# Antibody variants against a bacterial nitrite reductase

Our target is bacterial nitrite reductase [NAD(P)H], possibly a single domain of it: MNDDDHVCLCFHVTRHKVMQFIRAERPKKASQLSECYGAGTGCGWCRPFLEKMMQESDPAEAELPEASVYAKERATYRQK

Our starting binder is an antibody Fv: VH: QVQLQESGPGLVKPSETLSLTCTVSGFSVSVSPLHWVRQAPGKGLEWLGVIYPYGITYYNTPFTSRLTISVDTSKNQFSLKLSSVTAADTAVYYCARNDDENELHWGQGTLVTVSS VL: EIVLTQSPDFQSVTPKEKVTITCRASQSASYLVHWYQQKPDQSPKLLIKHASTLLSGIPSRFSGSGSGTDFTLTINSLEAEDAATYYCQQDDWSSWTFGQGTKLEIK

This is the structural model for those sequences.
Amino acid sequence: MNDDDHVCLCFHVTRHKVMQFIRAERPKKASQLSECYGAGTGCGWCRPFLEKMMQESDPAEAELPEASVYAKERATYRQK
Amino acid sequence: QVQLQESGPGLVKPSETLSLTCTVSGFSVSVSPLHWVRQAPGKGLEWLGVIYPYGITYYNTPFTSRLTISVDTSKNQFSLKLSSVTAADTAVYYCARNDDENELHWGQGTLVTVSS
Amino acid sequence: EIVLTQSPDFQSVTPKEKVTITCRASQSASYLVHWYQQKPDQSPKLLIKHASTLLSGIPSRFSGSGSGTDFTLTINSLEAEDAATYYCQQDDWSSWTFGQGTKLEIK
Repeated sequence: MNDDDHVCLCFHVTRHKVMQFIRAERPKKASQLSECYGAGTGCGWCRPFLEKMMQESDPAEAELPEASVYAKERATYRQK
Repeated sequence: QVQLQESGPGLVKPSETLSLTCTVSGFSVSVSPLHWVRQAPGKGLEWLGVIYPYGITYYNTPFTSRLTISVDTSKNQFSLKLSSVTAADTAVYYCARNDDENELHWGQGTLVTVSS
Repeated sequence: EIVLTQSPDFQSVTPKEKVTITCRASQSASYLVHWYQQKPDQSPKLLIKHASTLLSGIPSRFSGSGSGTDFTLTINSLEAEDAATYYCQQDDWSSWTFGQGTKLEIK
């Protein structure tokens, strides 16, 4: 997943915005990423991946799926 | 439309495993976060845990050694197993689901009594 | 980990009056606090999500406010059907916590 790709597809929040929020605001829990344009407050698909970004000392180190795979699996998640 | 229904034995002996199933209609169990919550008689609500896609689970800390939440997609069910129960585990057990707008839908609840 | 403390534990209220219930979090819950109504022998019913968003079908006399550590549920003109226990809940995606509940009765 590249920096301009959406990690939260419900609210179109980019990986870059989430990384900058973590670096600047130093949230203590992943759910505080909701302050980043509502990330994670919709369907819940991205919550485990936002948790992963929070677990790293640098959020850029989190290994997230490639954007097309991510979007396809989320579409399957929402369709079933 | 969307409905959740808890089922399982109403009486469980101490030291045994409490086993409950939530049957879901109107959507697939694989498509939303799924929670278990309980309420002891006359007491408040207590969250037990959640299961996310890919089988990712989070459990409330006091229950991490005793609790398992799992999904059976072929039956459109998710379940709770709580081992080594005591009278303190007597409660109404609720299953619940987040929808696409982070709104929670609850089952009716089922009373489980732990007694000799 | 986040403890929610509601106030009051119990209140007897005259119809048509304004009721305020508070919920204090031991650490910031952002705006991810929800309010539930529970009547005897019923499952909880979500009234308000994300501190202030009223759910469809809930009467407009219910409102919520707050962020961070201090949250408020307001019933602007109490009706007899509003007698119930009310819970706040913090929505940490890997951990939920509920307040101890506030029981409202009608005088």

The site is mostly helical, taking in target residues around Ser31, Arg47 and Tyr77, along with a loop that includes Ala39 to Trp45. Numbering runs sequentially along each chain, without an antibody scheme. However plausible they look, all structures and binding effects here are computed, not measured.

We compare each variant with the baseline, the best design so far.

## Light-chain W93S

We begin in CDR-L3, where light-chain Trp93 lies against target Ala30, Ser31, Ala39, Gly40, Arg47 and Leu50. With serine there, the variant comes out behind in the prediction. It has no reliable pose, so we can only infer that serine is too small to cover this patch.

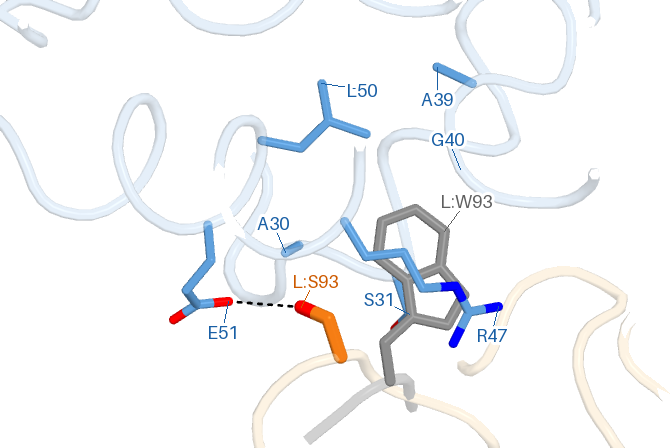
Light-chain W93S, with the old side chain gray, the new one orange, and target residues including Ala30, Arg47 and Leu50 blue. Each close-up shows one of several predicted models, with close polar atoms joined by dashes; some don't hold up in repeat predictions, and the text doesn't count them.

## Heavy-chain N98D

Heavy-chain Asn98, in CDR-H3, just grazes target Arg47. Swapping it for aspartate leaves the prediction about level, and we keep the baseline. Aspartate forms a salt bridge with that arginine, but heavy-chain Asn102 loses its hydrogen bonds to target Gly42 and Arg47. The gains and losses may cancel.

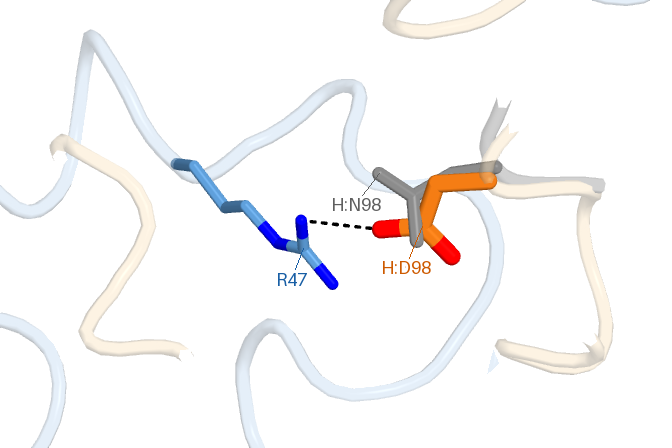
Heavy-chain N98D beside target Arg47.

## Heavy-chain S32L

In CDR-H1, leucine replaces heavy-chain Ser32, which brushes target Tyr77. The score is essentially unchanged, so serine stays. Leucine hardly engages that tyrosine either, suggesting that its extra bulk finds little to rest on.

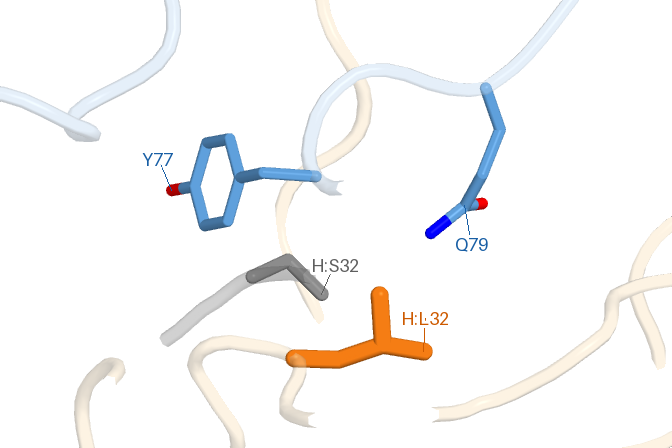
Heavy-chain S32L near target Tyr77 and Gln79, with the old binder laid onto the new pose.

## Light-chain D91K+S94I

Now take two CDR-L3 swaps together. Light-chain Asp91, lightly touching target Ser31 and Arg47, becomes lysine, while light-chain Ser94, hydrogen-bonded to target Glu51, becomes isoleucine. The pair is inferior by the score and yields no dependable pose. Lysine may repel the arginine, and isoleucine lacks the bonding hydroxyl, but we cannot separate their effects.

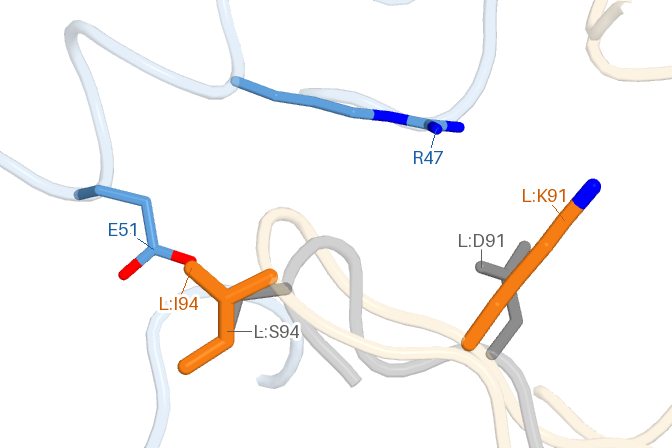
Light-chain D91K+S94I laid onto the baseline pose, near target Arg47 and Glu51.

## Light-chain W93F

What about phenylalanine for light-chain Trp93, on the target patch around Ala30, Gly40 and Arg47? This variant comes out ahead in the prediction and becomes the baseline. The smaller ring keeps those contacts and target Ser31, while releasing Ala39 and Leu50. Nearby, light-chain Asp92 trades its salt bridge with target Lys29 for a hydrogen bond to the target's Ser31 backbone. Perhaps the ring lets its present neighbours settle more comfortably.

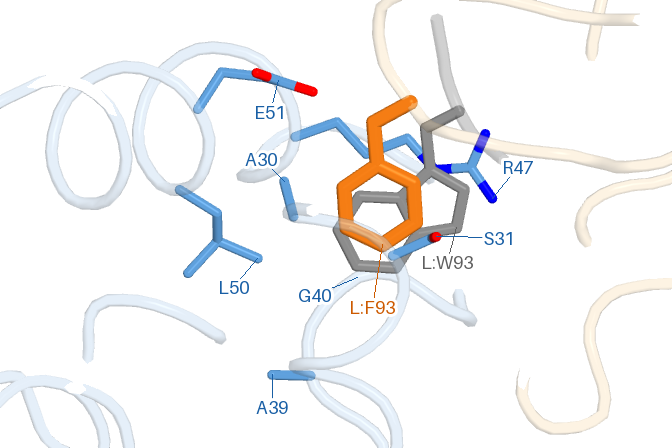
Light-chain W93F among target Ala30, Ser31, Gly40 and Arg47.

## Heavy-chain F27Q

Heavy-chain Phe27, in CDR-H1, has no lasting contact with the target. Glutamine here roughly ties with the baseline and is not kept. It only skims target Lys80, so the position probably lies too far out to matter much.

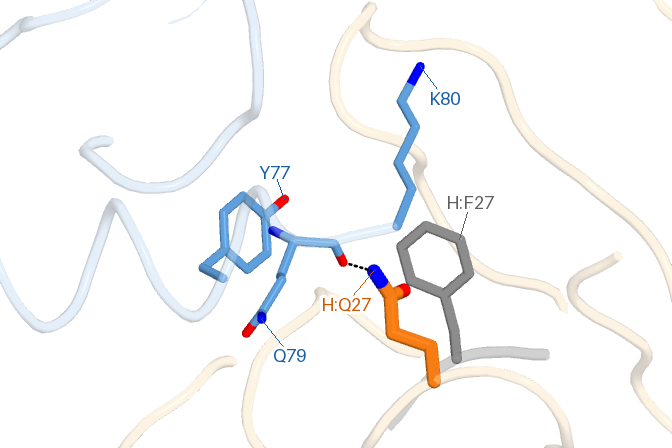
Heavy-chain F27Q with target Tyr77, Gln79 and Lys80.

## Light-chain D92Q

Light-chain Asp92 rests against target Lys29 and hydrogen-bonds to Ser31, close to the target's similarly charged Glu51. Swap it for glutamine, and the design falls behind in the prediction. Glutamine makes only glancing contact with these residues. Losing the short side chain's hydrogen bonds seems to cost more than any relief from repulsion returns.

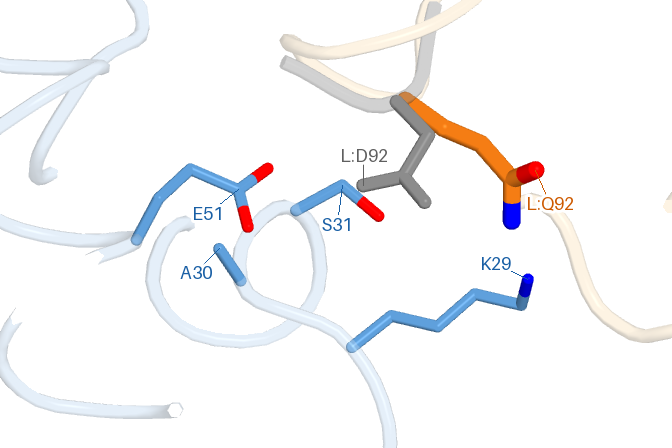
Light-chain D92Q beside target Lys29, Ser31 and Glu51.

## Heavy-chain Y52D

Over in CDR-H2, heavy-chain Tyr52 leans on target Arg47 and Pro48. With aspartate in its place, the variant is far inferior by the score, and its placement is uncertain. An acid near arginine sounds attractive, but this surface apparently needs the ring's broad contact.

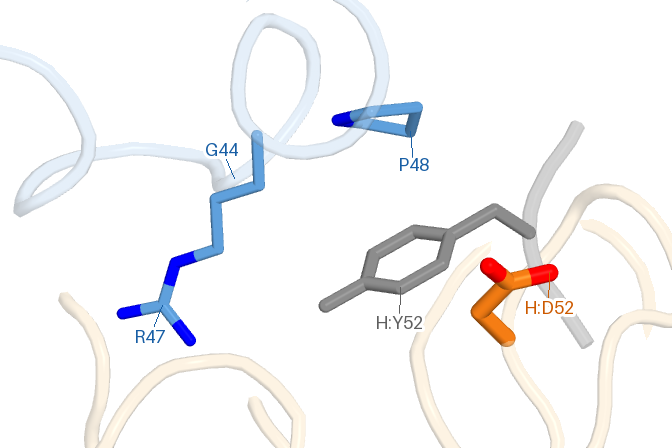
Heavy-chain Y52D with target Gly44, Arg47 and Pro48.

## Heavy-chain S32A

We return to heavy-chain Ser32, at the fringe of target Tyr77, with alanine. The prediction hardly moves, and the baseline stands. Alanine's contact is just as faint. Since serine, leucine and alanine fare alike, this side chain probably contributes little.

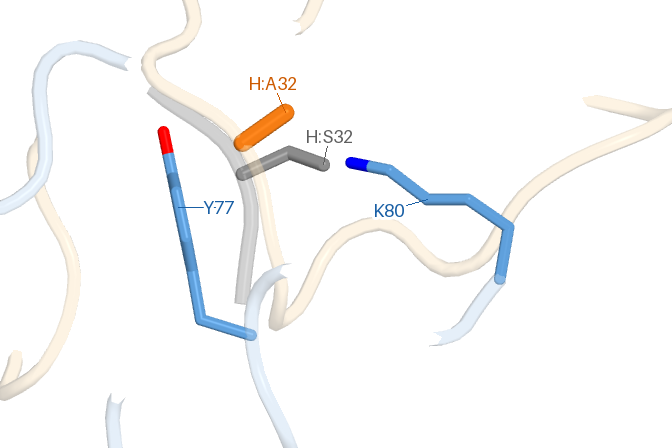
Heavy-chain S32A near target Tyr77 and Lys80.

## Heavy-chain N102L + light-chain L32F

Here both chains change. Heavy-chain Asn102, in CDR-H3, hydrogen-bonds to target Arg47 and, backbone to backbone, to Gly42; it becomes leucine. Light-chain Leu32, in CDR-L1, touches target Ser31, Ser34 and Thr41; it becomes phenylalanine. The variant comes out far ahead in the prediction, and we carry both swaps forward.

The new leucine sits against target Cys43 and Arg47, while phenylalanine covers the same residues as its predecessor. Heavy-chain Asp99 and Asp100 also gain contact with target Tyr77. Fuller nonpolar packing may outweigh the lost hydrogen bonds, since arginine offers a hydrocarbon stem as well as a charge. Neither swap is tested alone, so the credit belongs to the pair.

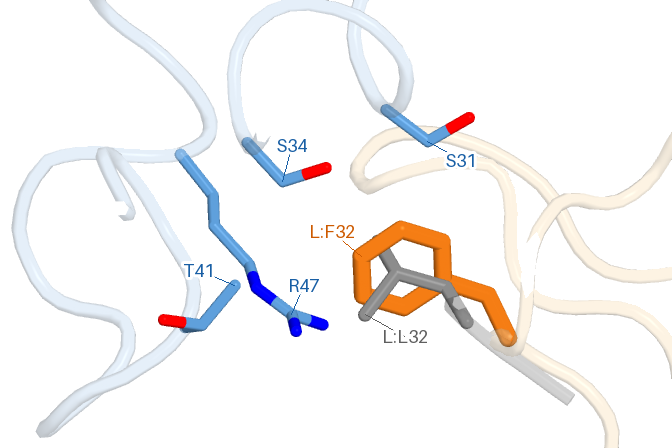
Light-chain L32F with target Ser31, Ser34, Thr41 and Arg47.

## Heavy-chain N98W

In this baseline, heavy-chain Asn98 only brushes target Tyr77. Tryptophan there puts the variant far behind in the prediction, with no trustworthy pose. Given that the similarly sized aspartate is tolerated earlier, a bulky ring may crowd CDR-H3.

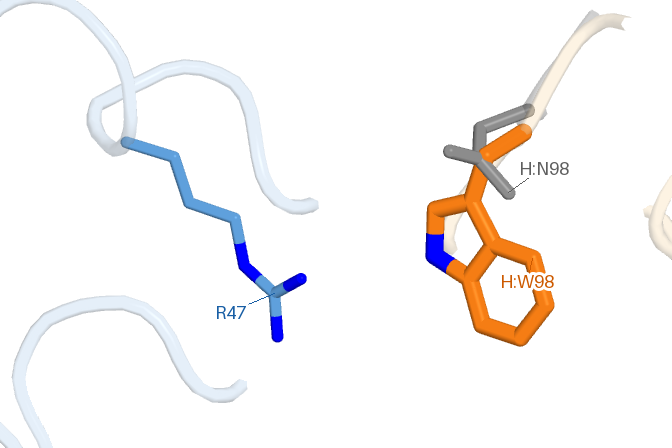
Heavy-chain N98W laid onto the baseline pose, beside target Arg47.

## Light-chain F93W

Light-chain Phe93 now touches target Ala30, Ser31, Gly40, Arg47 and Leu50, and this swap restores tryptophan. The result is superior by the score and becomes our baseline. Tryptophan covers the same residues, light-chain Asp92 regains its salt bridge with target Lys29, and heavy-chain Tyr58 gains a hydrogen bond to target Gln55.

Notice that the two rings have changed rank. Which fits better seems to depend on the surroundings, which now include heavy-chain Leu102 and light-chain Phe32.

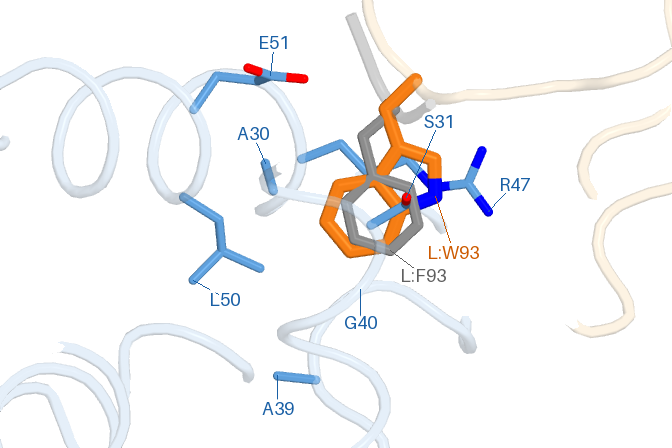
Light-chain F93W among target Ala30, Ser31, Gly40, Arg47 and Leu50.

## Light-chain W93E+S94Y

Glutamate now replaces light-chain Trp93 on that same patch, and tyrosine replaces light-chain Ser94, the hydrogen-bond partner of target Glu51. By the score, this variant is far inferior. Glutamate merely grazes target Lys29, while tyrosine takes over target Ala30, Ser31 and Arg47. A ring supplied from next door may be a poor substitute, though either swap could be responsible.

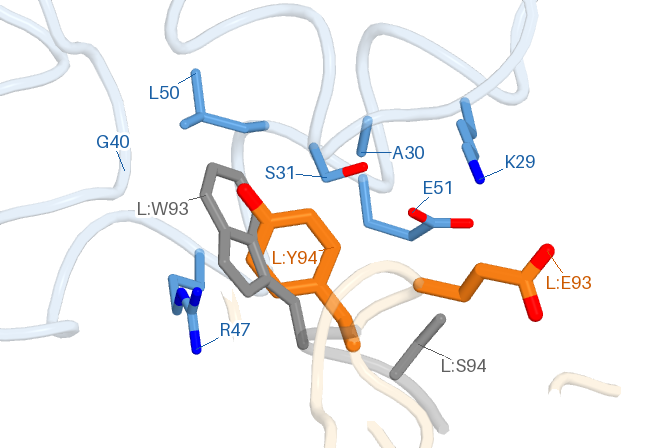
Light-chain W93E+S94Y near target Lys29, Ala30, Arg47 and Glu51, with the old binder laid onto the new pose.

## Heavy-chain Y54N

Heavy-chain Tyr54, in CDR-H2, nestles against target Phe49, Pro65 and Glu73 and hydrogen-bonds to that glutamate. The asparagine variant lands far behind in the prediction and cannot be placed reliably. Asparagine can form hydrogen bonds, but it presumably lacks the reach and aromatic surface needed here.

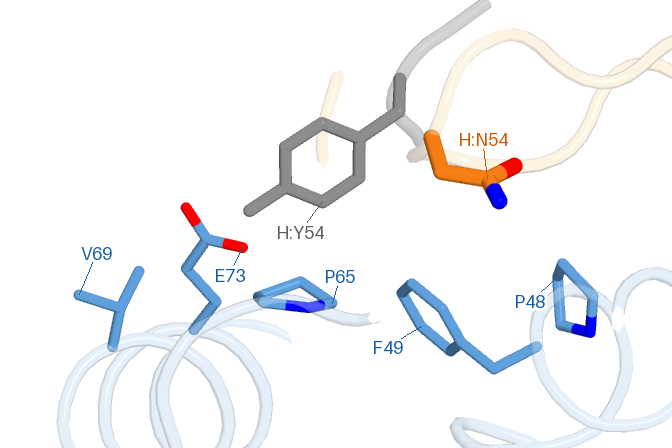
Heavy-chain Y54N with target Phe49, Pro65 and Glu73.

## Heavy-chain D99V

Heavy-chain Asp99, in CDR-H3, hydrogen-bonds through its backbone to target Tyr77. Valine proves inferior by the score, so aspartate stays. The backbone bond survives, but heavy-chain Arg97 and Asp100 lose their contacts with that tyrosine. The branched side chain may shift the loop and disturb its neighbours.

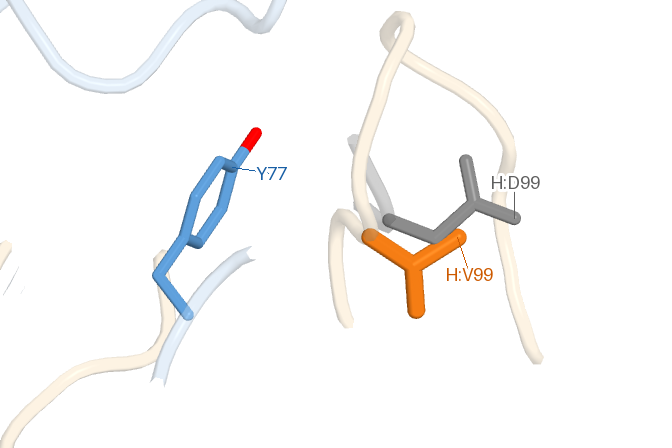
Heavy-chain D99V beside target Tyr77.

## What this target wants from a binder

The best design carries heavy-chain N102L + light-chain L32F, with tryptophan back at light-chain position 93. It comes out far ahead of the start in the prediction, and its interface is modelled with confidence.

Here is its sequence: VH: QVQLQESGPGLVKPSETLSLTCTVSGFSVSVSPLHWVRQAPGKGLEWLGVIYPYGITYYNTPFTSRLTISVDTSKNQFSLKLSSVTAADTAVYYCARNDDELELHWGQGTLVTVSS VL: EIVLTQSPDFQSVTPKEKVTITCRASQSASYFVHWYQQKPDQSPKLLIKHASTLLSGIPSRFSGSGSGTDFTLTINSLEAEDAATYYCQQDDWSSWTFGQGTKLEIK

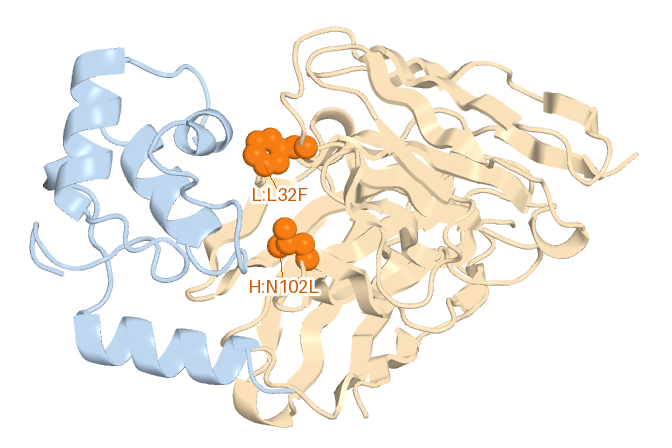
The whole final complex, with the target pale blue, the binder pale orange, and side chains that differ from the start as orange spheres.

The predictions favor aromatic rings at light-chain 93, over target Ala30, Gly40 and Arg47; at heavy-chain 52, against target Pro48; and at heavy-chain 54, where tyrosine also bonds to target Glu73. They favor heavy-chain Leu102 and light-chain Phe32 together, as nonpolar cover for target Arg47, Ser31, Ser34 and Thr41.

Around that core, they favor keeping short polar residues: light-chain Asp92 facing target Lys29 and Ser31, the light-chain Asp91 and Ser94 pair facing target Arg47 and Glu51, and heavy-chain Asp99 beside target Tyr77. Heavy-chain 27 and 32 appear tolerant. For predicted binding, avoid bulk at heavy-chain 98, and avoid trading the interface rings for small or charged side chains.